# Shaping a minibinder against human NEURL4

The target is this sequence from human Neuralized-like protein 4 (NEURL4): TLEFLENHGKNILLSNGNRTATRVASYNQGIVVINQPLVPQLLVQVRIDFLNRQWTSSLVLGVITCAPERLNFPASACALKRAAWLLRGRGVFHNGLKICEKFGPNLDTCPEGTILGLRLDSSGGLHLHVNGVDQGVAVPDVPQPCHALVDLYGQCEQVTIVNP

The starting design is a helical minibinder of 83 residues: SKEDLAKKLIELYKKALELVEKGASEEEIRKLLEEVVKIAEELGDEYLIDFAKLALEWFEDGDLDLLRWYIELALEYAEELLE

A model of the two together, with the target as the first chain:
Amino acid sequence: TLEFLENHGKNILLSNGNRTATRVASYNQGIVVINQPLVPQLLVQVRIDFLNRQWTSSLVLGVITCAPERLNFPASACALKRAAWLLRGRGVFHNGLKICEKFGPNLDTCPEGTILGLRLDSSGGLHLHVNGVDQGVAVPDVPQPCHALVDLYGQCEQVTIVNP
Amino acid sequence: SKEDLAKKLIELYKKALELVEKGASEEEIRKLLEEVVKIAEELGDEYLIDFAKLALEWFEDGDLDLLRWYIELALEYAEELLE
């Protein structure tokens, strides 16, 4: 079953059989990674459980293509310079560079209870799902293997892995 | 004003790039980057704070390529805030 890896950001506490991640301090140091690589047919979904609206930015979603078990995570996903594709706000970023100005909904405004999903299609395209609705291809050709990543940034203080 | 602070932040980052290219002293560059952190904290924007602290960290580690990288990201983001 899907779980968050025990290698995670310093401010994360895992619970619920490593299926719930909580950021317990500050606004950053909140990166978590799903324990299994994405494959076609696998939809990884997380529910936003807790938001602190005092912050202006919220969670980041994405994928990394390097082996996650021993990776030293930076304070925030925006500092990942290699092997990362990220959905932040309305934009899509590759290794820190914005490659799409506007894709899908604005993640900074998603409310508690929103279920966000990532999957690869048969061509290696990365799809975002929002509350069960496919938003289309965010990234057309992601190298495999890759792992789903969530950064519990800013507003986002807790997410839980949910089954589709 | 926050707009004045954001404009000052942009100015300081551009000066930092000039000083790095000219080979100015580490002390001069460090003081400038430390002022950037203070302004970012006063503005209260999480990404501005993260970019400023990362720039200072990479400068202190001696990685001028990563310093330039984070300054450029910070400039792009700060200019979007002013739009």

The site on NEURL4 is built mostly from loops. It offers aromatic rings (Y27, W55, Y153), small nonpolar side chains on a helix (C78, A79), a stretch running from loop into strand (N95, G96, L97), and several positive charges (K81, R88, K98).

Every structure and outcome here is a computer prediction, not a laboratory measurement. Each trial makes substitutions in the best binder so far, called the working design. At first that is the starting design, which cannot be placed on the target with confidence.

## The binder's third and fourth helices

How does W58E with W69Y look for binding? The two tryptophans sit on helices 3 and 4 respectively, with no reliable contacts to lose. The prediction is unremarkable: the variant fares as poorly as the start. It finds no definite position either, and is dropped.

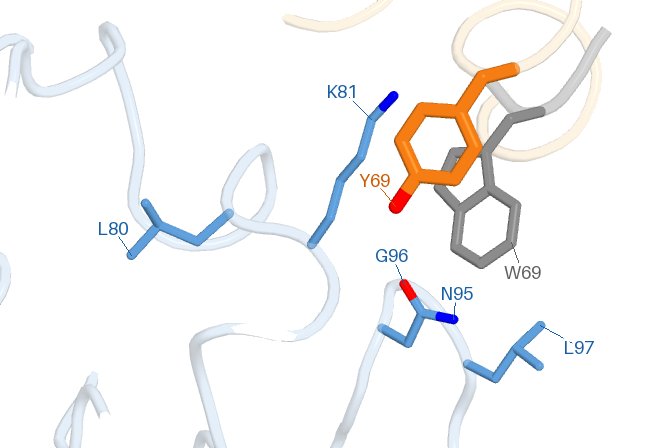
W69Y is shown with target K81, N95 and G96, with the old side chain in gray, the new one in orange and target residues in blue. Here and below, any dashes link polar atoms that lie close in one sampled model; the discussion ignores those that don't recur across predictions.

Do E57D and D61R on helix 3, together with W69Y, make this a weaker binder? No, the predicted binding stays equally poor. Shortening one acid and reversing the charge of another leaves the placement uncertain, so the starting design stays.

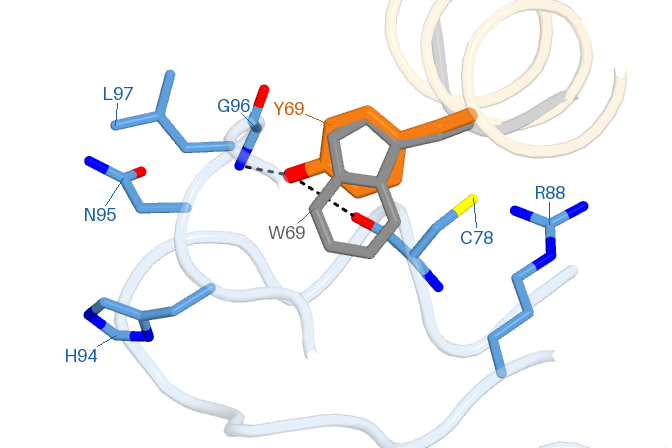
W69Y appears with target R88, H94 and N95, the old binder overlaid on the new pose.

Does a variant with E46T and Y47F on helix 3, plus W69Q and Y70W on helix 4, bind more tightly than the working design? No, it is predicted to do just as poorly. There is still no dependable interface to interpret, and none of the four is kept.

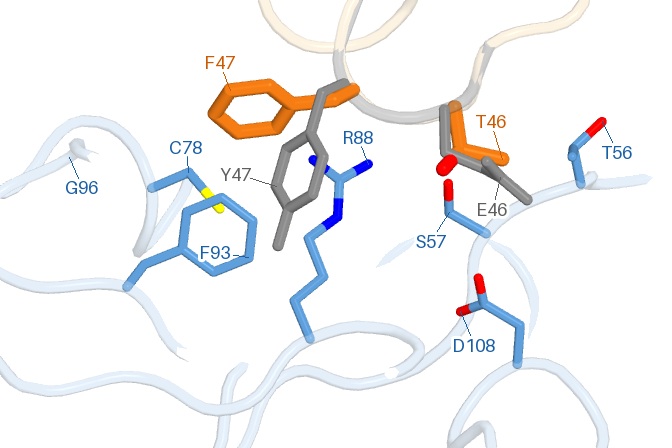
E46T and Y47F appear with target T56, S57, C78 and R88, the old binder overlaid on the new pose.

What is the impact on binding strength of W58L on helix 3 with D65E, L66Q and W69Y on helix 4? Predicted strength increases, and this becomes the working design. The binder now has a credible position, yet Y69 only grazes target G96, and the other new residues make no lasting contact. The contacts do not explain the gain, and W69Y has already appeared twice without helping, so the credit belongs to the set.

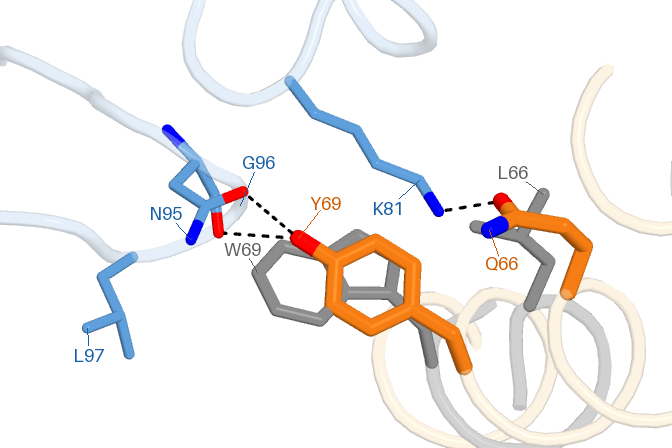
W69Y and L66Q are shown with target K81, N95, G96 and L97.

Do F51Y and L58E on helix 3, with Q66D on helix 4, improve or worsen binding? None of the outgoing residues touches the target consistently. The substitutions worsen predicted binding and are dropped. The binder loses its clear placement, which suggests that positions without direct contacts can still matter.

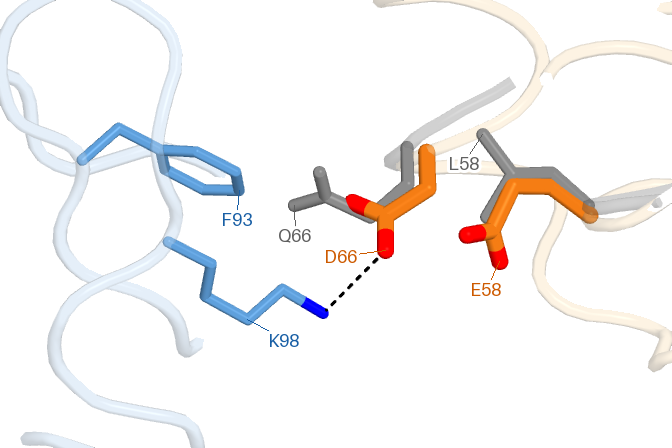
Q66D and L58E appear with target F93 and K98, the old binder overlaid on the new pose.

How do F51Y and Q66D look when L58 is left alone? Poor: modelled binding deteriorates, and the placement is again uncertain. The loss therefore does not require L58E, although this trial cannot separate the remaining two. The working design stands.

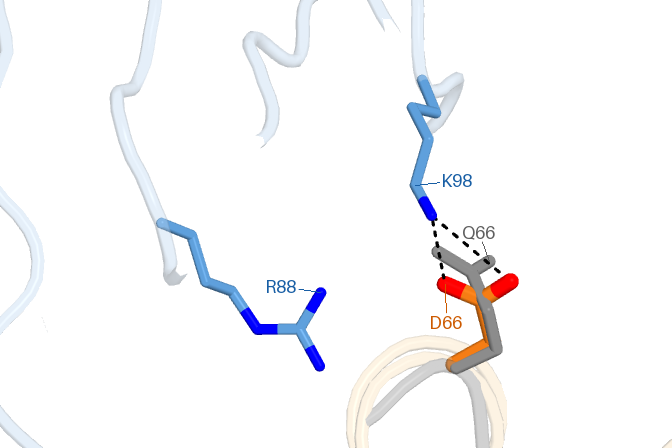
Q66D appears with target R88 and K98, the old binder overlaid on the new pose.

## The target's aromatic patch

Binder E46, on helix 3, lies against target Y27, W55, S57 and Y153. It hydrogen-bonds to the backbone of target T56 and S57, while its own backbone bonds to Y153. Binder F51, L58 and E76 (on helix 4) have no steady partners on the target. Do E46L, F51Y, L58E and E76L together make a weaker binder? No, a far stronger one in the prediction, and all four are carried forward.

L46 rests against the three target rings, with backbone hydrogen bonds to T56 and Y153. Binder Y51 meets target C78 and hydrogen-bonds to R88, while binder E58 and L76 stay unengaged. Elsewhere, binder L54 gains contact with target A79 and binder L73 with target L97, though binder E80 comes near the like-charged target E101.

Leucine plausibly suits an aromatic patch better than a carboxylate that must shed water, and tyrosine adds a hydroxyl that phenylalanine lacks. Neither is tested alone here, however, and F51Y was part of two losing variants, so its value may depend on its company.

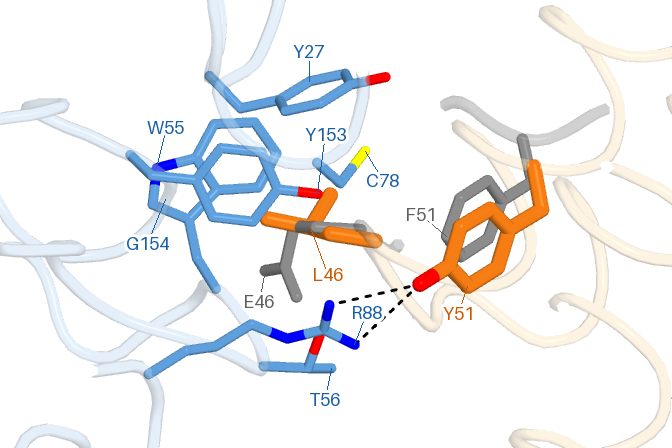
E46L and F51Y are shown with target Y27, W55, C78, R88 and Y153.

## Around the edges of the interface

Binder D61, on helix 3, makes no persistent target contact. Does the D61R variant bind more tightly than the working design? No, about as tightly by prediction, and it is not kept. R61 finds no partner either, which probably explains why the reversed charge is tolerated. Among small shifts elsewhere, binder Y47 gains a hydrogen bond to target R88, and binder Y70 trades packing against target K81 for a hydrogen bond.

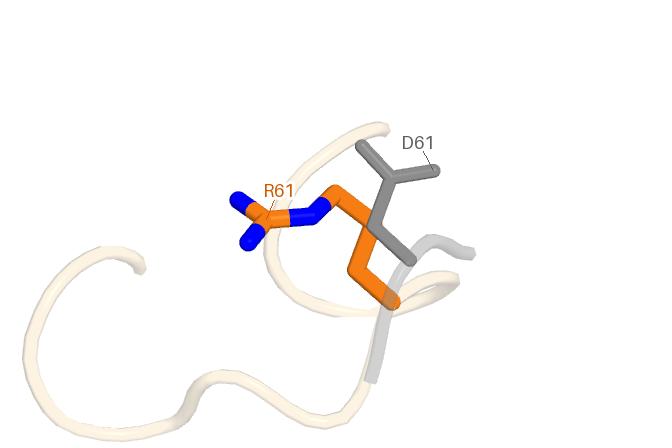
D61R is shown with no target residue near enough to draw.

What do E41K on helix 2 and K53Q on helix 3 do to binding strength? Neither original residue engages the target. Computed strength is essentially unaffected, so the working design stays. K41 makes no steady contact and Q53 merely brushes target Y27, presumably too little to matter.

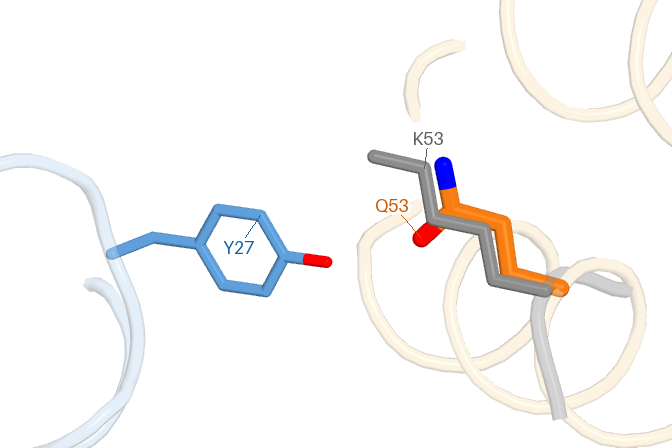
K53Q is shown with target Y27.

Binder L43, on helix 2, also lacks a regular partner. Does L43T improve or worsen binding? Neither: the prediction looks neutral, and the substitution is left behind. T43 stays off the target. Binder Y69 gains hydrogen bonds to the backbone of target G96 and L97, while other contacts lapse, including binder Y51 against target C78. These shifts may simply cancel.

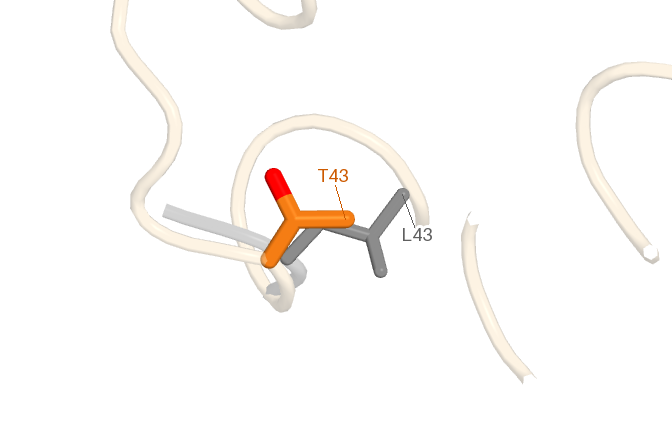
L43T is shown without target residues, as none lies close enough.

## The target's R88 and K81

Binder Y51 leans on target C78 and hydrogen-bonds to R88. How does Y51D look for binding? Very poor: predicted binding deteriorates sharply, and the binder can no longer be placed reliably. An acid near arginine sounds attractive, but aspartate is probably too short to reproduce that bond and has no ring to cover C78. Y51 stays.

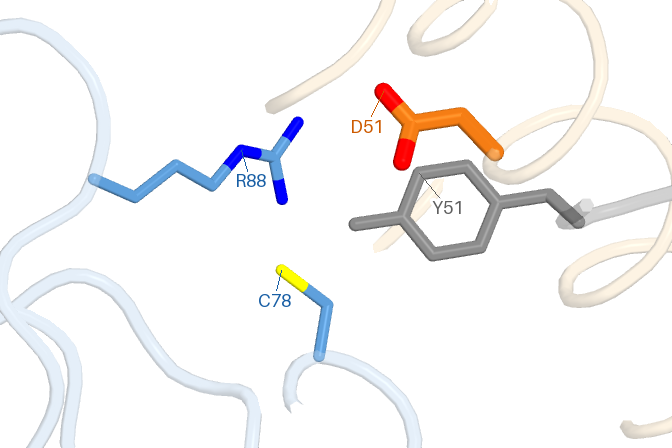
Y51D is shown with target C78 and R88.

Binder Q66, on helix 4, touches target K81 and hydrogen-bonds to it. Does Q66D make a weaker binder? No, a slightly stronger one is predicted, and it becomes the working design. D66 forms a salt bridge with target K81, while binder Y70 stops packing against that lysine. Pairing opposite charges likely supplies the small gain. The same substitution featured in two earlier losses, so the benefit seems to depend on the surrounding interface.

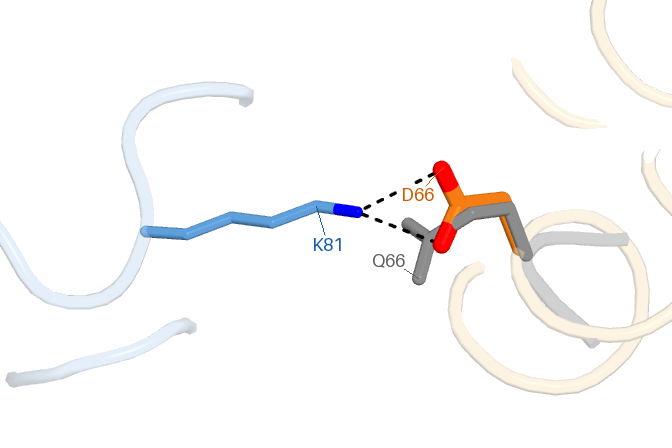
Q66D is shown with target K81.

## Packing along helices 3 and 4

Binder L46 nestles against target Y27, W55 and Y153, its backbone bonded to T56 and Y153. Does the L46I variant bind more tightly? No, less tightly in the model, so leucine stays. I46 keeps those contacts and adds target S57. However, binder D50 loses its packing with target Y153, binder L54 leaves target A79, and binder Y69 rearranges. Isoleucine branches closer to the backbone, which may nudge the helix and disturb the fit farther along.

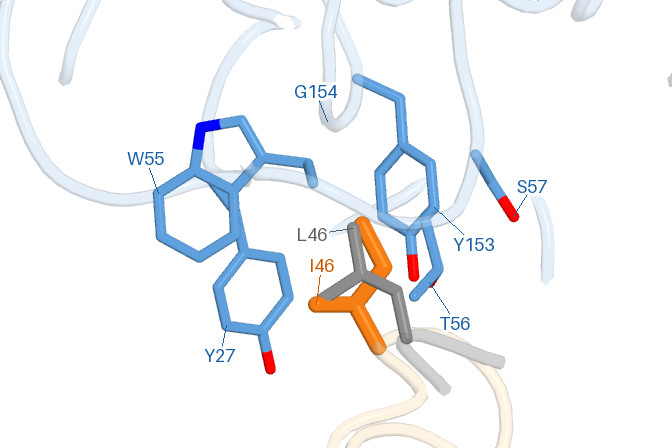
L46I is shown with target Y27, W55, S57 and Y153.

On helix 4, binder Y69 rests on target K81 and hydrogen-bonds to the N95 backbone, while binder Y77 just skims target R88. What is the impact of Y69W with Y77D? Predicted binding strength falls steeply, and both are rejected.

Locally, the new contacts look appealing: W69 spreads over target K81, N95 and G96, and D77 forms a salt bridge with target R88. But binder D50 loses its hydrogen bond to target S76, and binder L54 and L73 lose their packing with target A79 and L97, respectively. The new contacts may pull the binder out of a better overall fit, though neither substitution can be blamed alone.

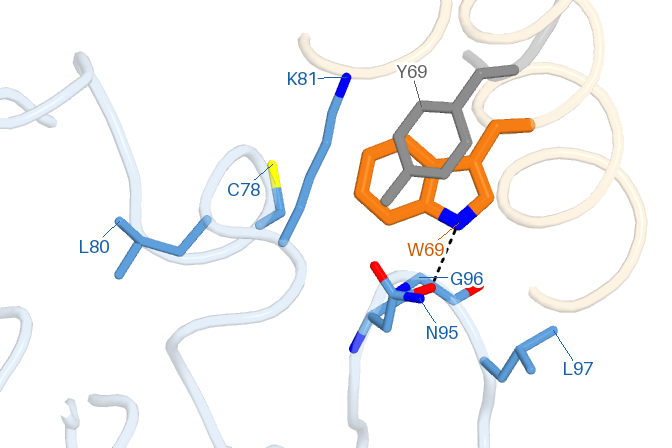
Y69W is shown with target K81, N95, G96 and L97.

## The whole interface

The best design overall carries E46L, F51Y, W58E, D65E, L66D, W69Y and E76L relative to the start. It has a confidently modelled interface and far better predicted binding.

Its sequence is: SKEDLAKKLIELYKKALELVEKGASEEEIRKLLEEVVKIAEELGDLYLIDYAKLALEEFEDGDLEDLRYYIELALLYAEELLE

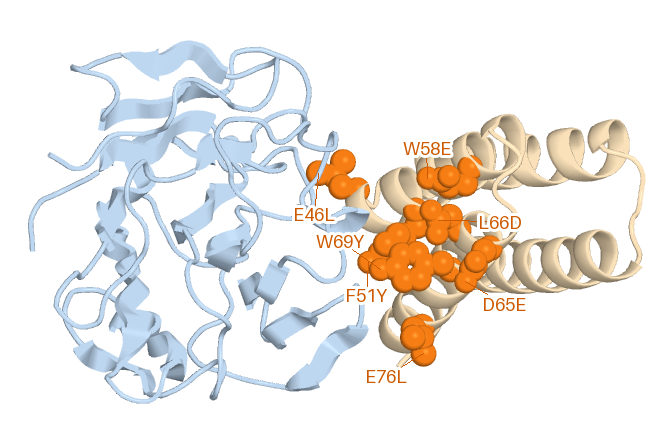
The final complex has the target in pale blue, the binder in pale orange, and side chains that differ from the start as orange spheres.

The predictions favor a binder that meets NEURL4 with two helices. On helix 3, they favor leucine at 46 against the target's aromatic patch, and tyrosine at 51 spanning target C78 and R88. Binder Y47 packs among target S57, C78, R88 and Y153, binder D50 hydrogen-bonds to target Y27, S76 and Y153, and binder L54 covers target A79, although none of these three is tested alone.

On helix 4, an acid at 66 facing target K81 is slightly preferred once the rest is in place. Tyrosine at 69 links target K81 to the N95 backbone. Judging from contacts only, binder Y70 and L73 supply nonpolar surface for target A79, G96 and L97, and binder E80 pairs with target K98 despite the nearby target E101.

The predictions disfavor aspartate at 51, isoleucine at 46, and tryptophan at 69 combined with aspartate at 77, while the substitutions tried at 41, 43, 53 and 61 make little difference. Above all, they favor keeping both helices seated together over adding a local contact at the expense of the wider fit.